Interviewer: The target is the bacterial constitutive lysine decarboxylase 2, possibly just one domain of it: MIRQHQLPQLMLSAFDVLPEMKMTPHHAWQRQIKGEVETIELENLVGRISANMILPYPPGVPLLMPGEMITEESRAVLDFLLMLCSIGRHYPGFETDIHGAKRDEDGVYRVRVLKNDERLAR

The starting nanobody, numbered sequentially along its chain, is: EVQLVESGGGLVQTGGSLRLSCTASGSSIANIVLGWYRQVPGTQYELVAGITSKGSAIYEDSVKGRFTISRDNAKNTLYLQMNSLKPEDTGMYYCAGFNVRRFRESWGQGTQVTVSS

Here is the predicted structure of the unmutated complex.
């Protein structure tokens, strides 16, 4: 019998490529307290650095830490999150709680990311 | 916002013990859910132990019975007592605080734990 906590580790092992660590959670937190964050739609997350831990329930294992970035190579992580969101839209009462993501009034899930460096954006 | 600073890491032999501390400043931790996270080089971060504002604790399976999380709200401090340490426990340990009412989280700089054979 698989115990509840073993399922999260099995899920993590299924991802071939993990998100990139761009900075420590502490450094991402420092950017957050300076207000250097913005809210974007979850589907646009590739290439953006997450400001928050993103943790779906179940399995309760962090999929993305503050300061990590999903790349095209690790897109499977995002696809999984989007699948969980799709389940919530199509099957009311089966919503997955996702720490770090908020479903807004329009039904779209949004997440907080670090703002792009203004020097680089020019 | 609450600022978190970890301490108590170091080098220890297999079977030894360490006590990590996480001291908060800027705000009280009384209403904050707290946790210890670790990263073993080359792997994902994992939750080691968490503790609610009321003192209820959860543990990652591999540390149950060896590690004890506790909080002292009067000292604004979170602890992790680590006994029977194994080389697999080697990693950078981060203290994190979560104010779920405001969707805010705080992260310390981390403290290194190294367990030698």
């Amino acid at each position: 019998m698989i115990r509840q906590h073993q399922l999260p580790q099995l899920m993590l092992s299924a991802f071939d490529v993990l998100p990139e660590m761009k900075m420590t959670p502490h450094h991402a937190w420092q950017r957050q307290i300076k207000g250097e964050v913005e809210t974007i739609e979850l589907e646009n997350l590739v290439g953006r650095i997450s400001a928050n831990m993103i943790l779906p329930y179940p399995p309760g294992v962090p999929l993305l830490m503050p300061g990590e970035m999903i790349t095209e190579e690790s897109r499977a992580v995002l696809d999984f999150l989007l699948m969980l969101c799709s389940i919530g839209r199509h099957y009311p009462g089966f919503e997955t709680d996702i720490h770090g993501a908020k479903r807004d009034e329009d039904g779209v899930y949004r997440v907080r990311v670090l703002k792009n460096d203004e020097r680089l954006a020019r | 916002e609450v600022q978190l600073v970890e301490s108590g890491g170091g080098l220890v032999q297999t079977g030894g013990s360490l006590r990590l501390s996480c001291t908060a400043s800027g705000s009280s931790i009384a209403n904050i859910v707290l946790g210890w996270y670790r990263q073993v080089p080359g792997t994902q971060y994992e939750l080691v132990a968490g503790i609610t504002s009321k003192g209820s604790a959860i543990y990652e399976d591999s540390v149950k019975g060896r590690f004890t999380i506790s909080r002292d709200n009067a000292k604004n401090t979170l602890y992790l007592q680590m006994n029977s340490l194994k080389p697999e426990d080697t990693g950078m340990y981060y203290c994190a605080g979560f104010n779920v009412r405001r969707f805010r989280e705080s992260w310390g700089q981390g403290t290194q734990v190294t367990v030698s054979s």

Designer: Every structure and outcome here comes from computational prediction, not measurement.

Interviewer: In the nanobody's CDR3, Glu105 touches the target's Asn52 and hydrogen-bonds with Trp29, His99 and the Met53 backbone. Should E105D be avoided?

Designer: No, it greatly boosts predicted binding and becomes the baseline. Asp105 keeps only His99 as a partner, bonding to it and resting against it. Elsewhere, the nanobody's Val33 and Ile58 now meet the target's Pro59, and Tyr37 bonds to the target's Gly60 backbone. Asp61 loses the target's His5, and Trp107 loses Trp29. The shorter acid may let the nanobody settle against the Pro59 loop.

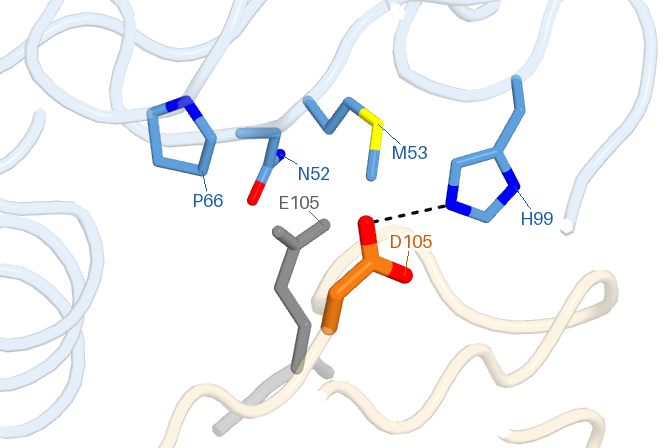
E105D near the target's Asn52, Met53, Pro66 and His99, with the old side chain gray, the new one orange and target residues blue. Dashes in these pictures mark polar contacts in a single prediction; the description keeps to bonds found in a majority of the models.

Interviewer: Gly50, in CDR2, grazes the target's Pro59. Would the G50S mutant outcompete the baseline?

Designer: No, it is predicted to lose badly, with no reliable binding arrangement. Even a small side chain may crowd this spot.

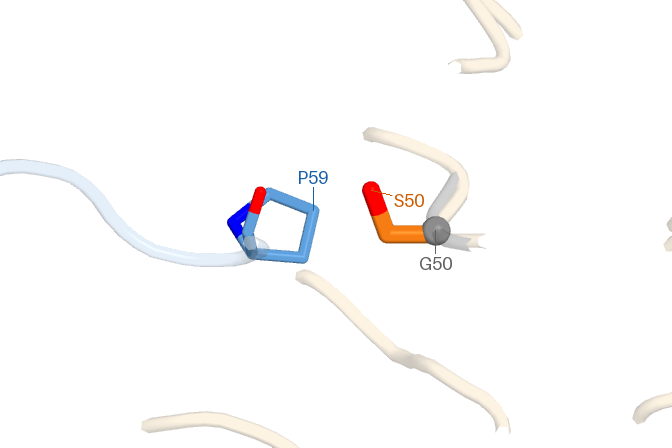
G50S laid onto the baseline pose, near the target's Pro59.

Interviewer: Asp105 in CDR3 leans on the target's His99 and hydrogen-bonds to it. Does the D105W mutant lose affinity?

Designer: Yes, predicted affinity falls sharply, and its placement is uncertain. A bulky indole probably cannot replace a compact carboxylate as the histidine's partner.

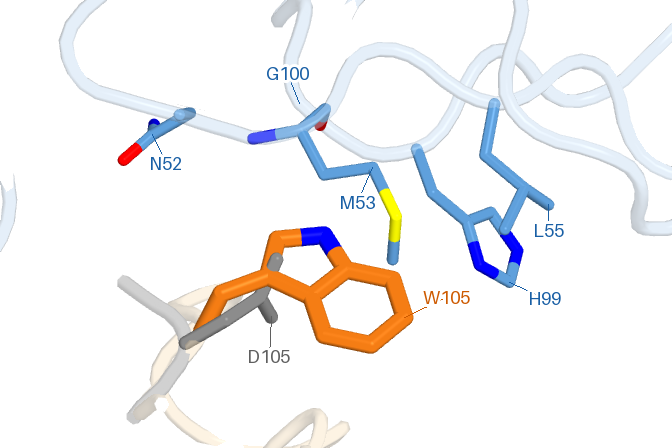
D105W with the target's Asn52, Met53, Leu55, His99 and Gly100.

Interviewer: Back to Gly50 and its faint contact with the target's Pro59. Should I expect G50M to boost binding?

Designer: No, expect a steep decline, with no convincing pose. Methionine could in principle pack against proline, but like serine it may find no room.

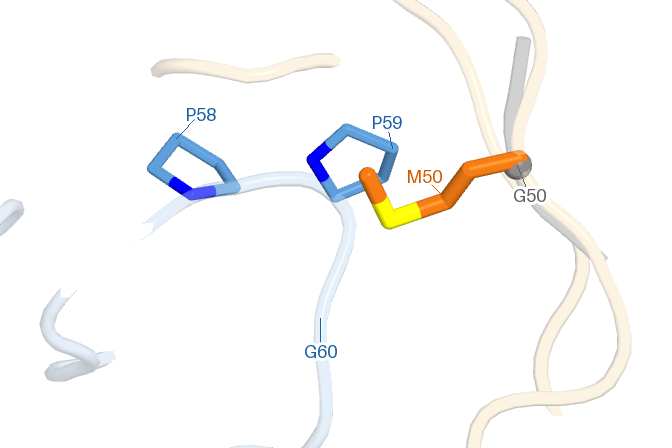
G50M overlaid on the baseline pose, with the target's Pro58, Pro59 and Gly60.

Interviewer: Asn99 in the nanobody's CDR3 just brushes the target's His99. Predict the outcome of N99Y on complex formation.

Designer: It is predicted to be strongly disfavored, and no clear complex emerges. So light a contact hardly explains that, though a large ring might disturb CDR3's shape.

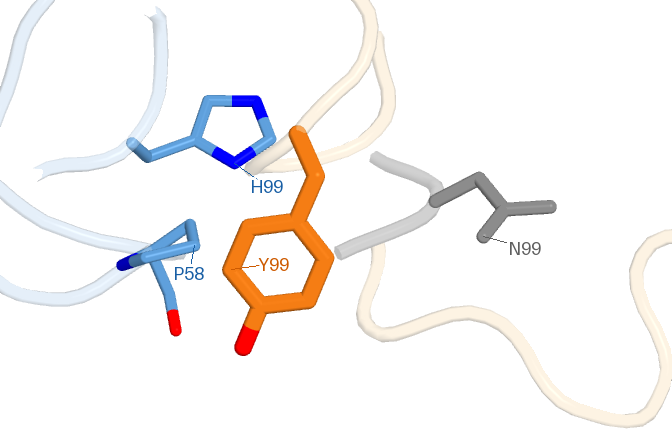
N99Y placed on the baseline pose, beside the target's Pro58 and His99.

Interviewer: Next door, Val100 makes only glancing contact with the target's Pro58 and His99. Should V100I be avoided?

Designer: Not necessarily; it's predicted to be about neutral, so the baseline keeps valine. Isoleucine sits more fully against both residues. Its extra carbon apparently fits, but brings no clear benefit.

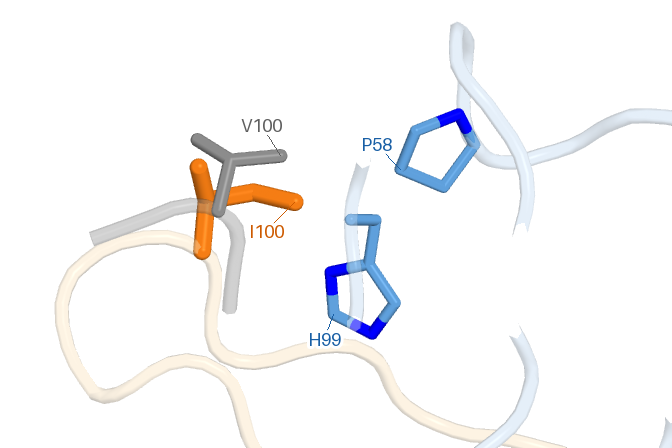
V100I beside the target's Pro58 and His99.

Interviewer: Ser106 in CDR3 rests against the target's Trp29. Would the S106L mutant outcompete the baseline?

Designer: No, it would plausibly lose by a wide margin, as the prediction cannot place it confidently. Leucine often suits an aromatic neighbor, but this site may need serine's small, polar side chain.

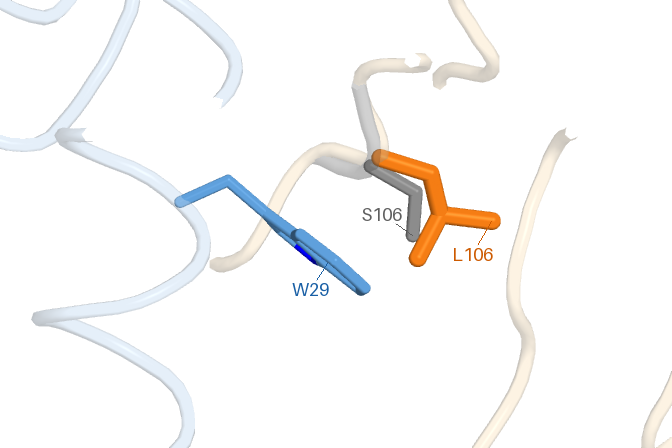
S106L next to the target's Trp29.

Interviewer: S106R puts a positive charge at that same contact with the target's Trp29. Does this mutant lose affinity?

Designer: Yes, a great deal of predicted affinity is lost, along with any dependable pose. Arginine can stack on tryptophan, but it seems no better a stand-in for the small hydroxyl than leucine.

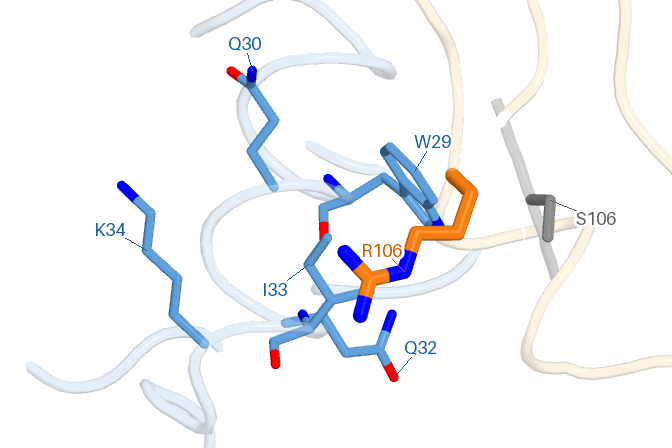
S106R laid onto the baseline pose, with the target's Trp29, Gln30, Gln32, Ile33 and Lys34.

Interviewer: Phe98 in CDR3 lies against the target's Met53 and Pro58. Should I expect F98L to boost binding?

Designer: No, expect a large drop, with the binding mode unresolved. Leucine is still hydrophobic, so the size and flat face of the ring probably matter against methionine and proline.

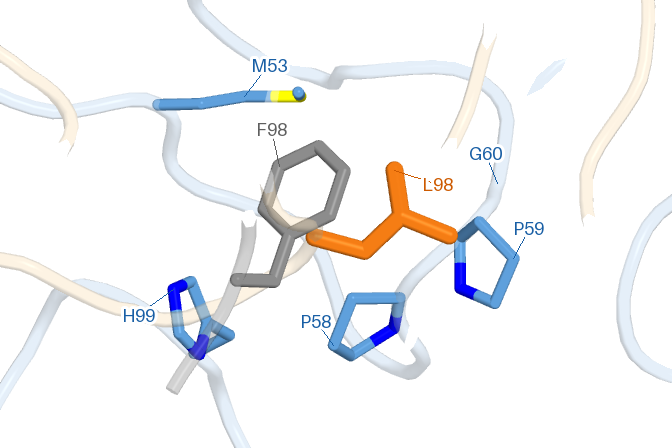
F98L overlaid on the baseline pose, with the target's Met53, Pro58, Pro59, Gly60 and His99.

Interviewer: Return to the nanobody's Asn99, which skims the target's His99. What do you predict for complex formation with N99L?

Designer: It should be heavily disfavored, and no trustworthy pose appears. Leucine is close to asparagine in size, so bulk alone seems an unlikely cause. Both replacements remove the amide, which may help shape the loop.

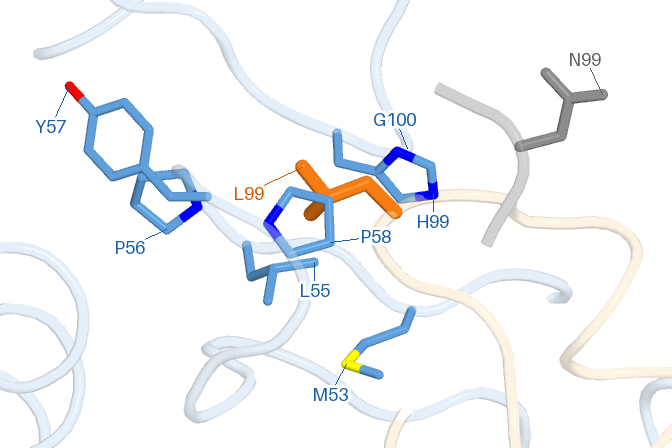
N99L placed on the baseline pose, amid target residues including Met53, Tyr57, Pro58 and His99.

Interviewer: Val33 in CDR1 sits against the target's Pro59. Should V33A be avoided?

Designer: Yes, predicted binding drops steeply, and the nanobody finds no definite position. Alanine is probably too short to maintain that hydrophobic contact.

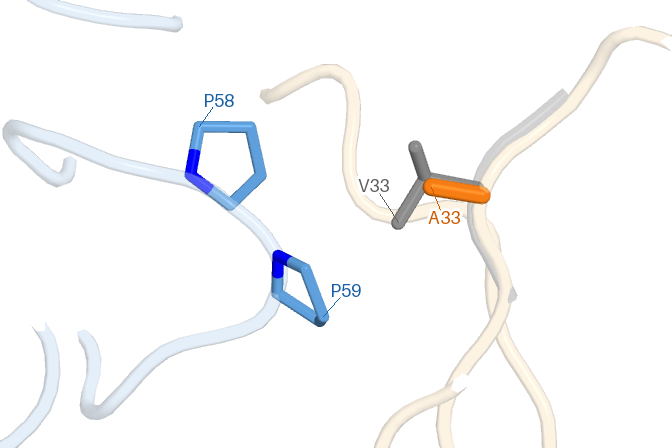
V33A laid onto the baseline pose, near the target's Pro58 and Pro59.

Interviewer: G50V puts a branched side chain where CDR2's glycine grazes the target's Pro59. Would it outcompete the baseline?

Designer: No, it is predicted to fall far behind, without a settled pose. Polar, flexible and branched replacements all fare poorly, suggesting a need for glycine's lack of bulk or its backbone freedom.

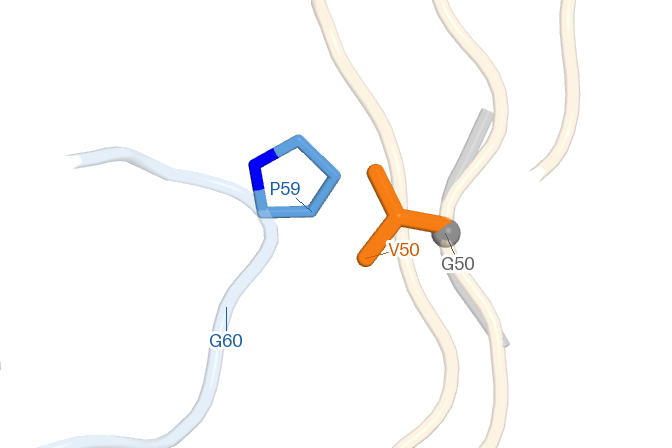
G50V overlaid on the baseline pose, with the target's Pro59 and Gly60.

Interviewer: F98R replaces the CDR3 ring that meets the target's Met53 and Pro58. Does this mutant lose affinity?

Designer: Yes, the predicted loss is large, and no credible arrangement remains. A charge is probably unwelcome on this nonpolar patch, though the leucine result suggests that losing the ring is enough.

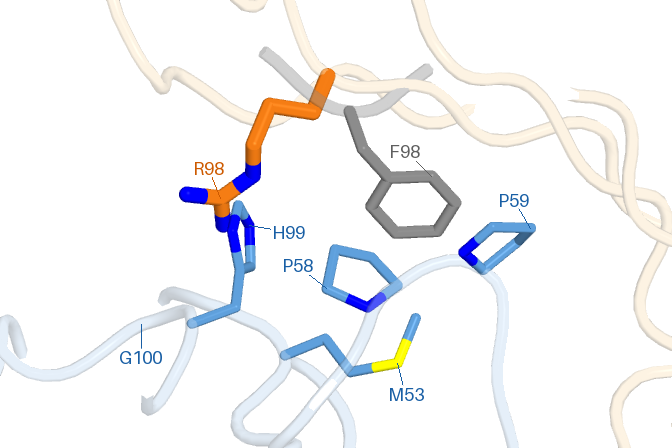
F98R placed on the baseline pose, with the target's Met53, Pro58, Pro59, His99 and Gly100.

Interviewer: S106A removes just the hydroxyl from the serine touching the target's Trp29. Should I expect a boost in binding?

Designer: No, expect a severe decline, with the pose in doubt. Crowding can hardly explain this one, which points to the hydroxyl itself. In the starting design, Ser106 hydrogen-bonds to Trp29, although that bond isn't evident in the baseline.

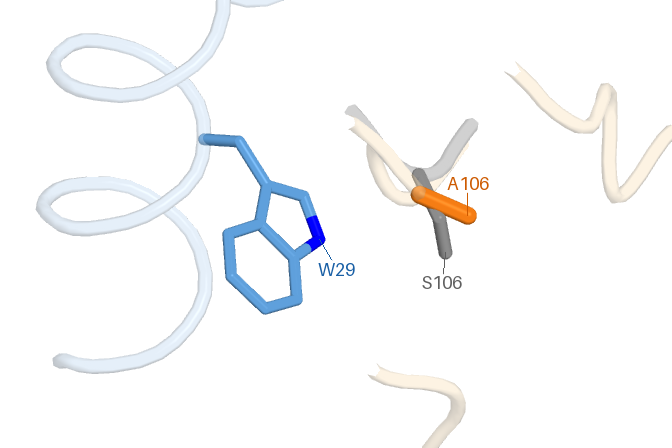
S106A laid onto the baseline pose, beside the target's Trp29.

Interviewer: S106G removes the whole side chain from that contact with the target's Trp29. Predict the effect on complex formation.

Designer: It is predicted to be strongly disfavored, again with no firm placement. Larger and smaller residues both do badly, so serine probably supplies a particular combination of size and polarity.

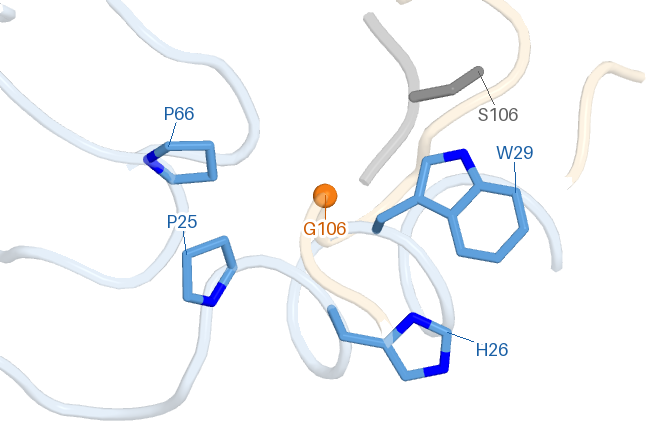
S106G overlaid on the baseline pose, with the target's Pro25, His26, Trp29 and Pro66.

Interviewer: Ile32 in CDR1 has no consistent contact with the target. Should I32Y be avoided?

Designer: No, it improves predicted binding, and the mutant becomes the baseline. Tyr32 has no lasting target contact either. However, the nanobody's Asp105 gains a hydrogen bond to the target's Asn52, while the backbone of its Phe103 loses one to that residue. The effect is presumably indirect, perhaps through loop positioning, but the contacts don't establish why.

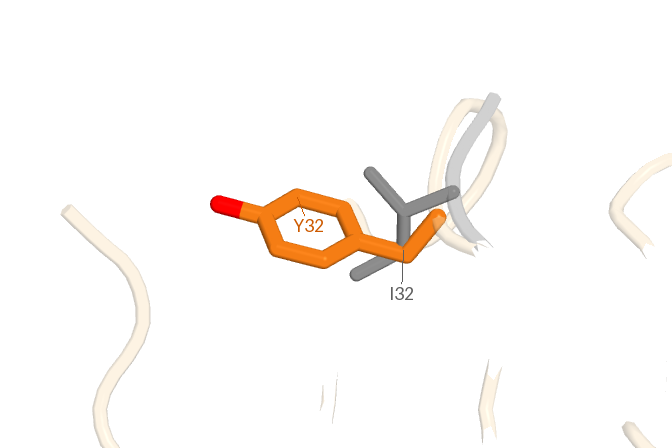
I32Y, with no target residue close enough to be drawn.

Interviewer: Which design is best overall?

Designer: The one carrying E105D and I32Y. It is predicted to bind far better than the start, with moderate confidence in its interface. Its sequence is: EVQLVESGGGLVQTGGSLRLSCTASGSSIANYVLGWYRQVPGTQYELVAGITSKGSAIYEDSVKGRFTISRDNAKNTLYLQMNSLKPEDTGMYYCAGFNVRRFRDSWGQGTQVTVSS

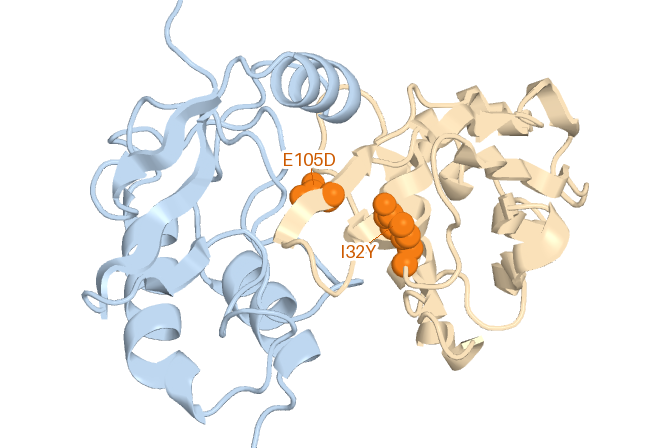
The final complex, with the target pale blue, the nanobody pale orange and the side chains that differ from the start as orange spheres.

Interviewer: What does this target want from a binder?

Designer: The predictions favor close nonpolar packing around the target's Met53, Pro58 and Pro59. On the nanobody, that means an aromatic Phe98, a branched Val33 and no side chain at Gly50. They also favor compact polar residues in CDR3. Asp105 ends up bonding to the target's Asn52, His99 and Met53 backbone, and Ser106 to its Trp29. Asn99 is best kept despite its slight contact. Position 100 accepts valine or isoleucine, and tyrosine is preferred over isoleucine at 32.

The framework contributes too, though no mutant tests it. The nanobody's Tyr37 meets the target's Met53 and Gly60, while Tyr45, Tyr94 and Trp107 gather around the target's Pro25.

The predictions argue against adding a side chain at 50, shrinking 33, losing the ring at 98, enlarging 105, or replacing Asn99 or Ser106. Those warnings mostly rest on mutants without a reliable pose, so their structural explanations remain inferences.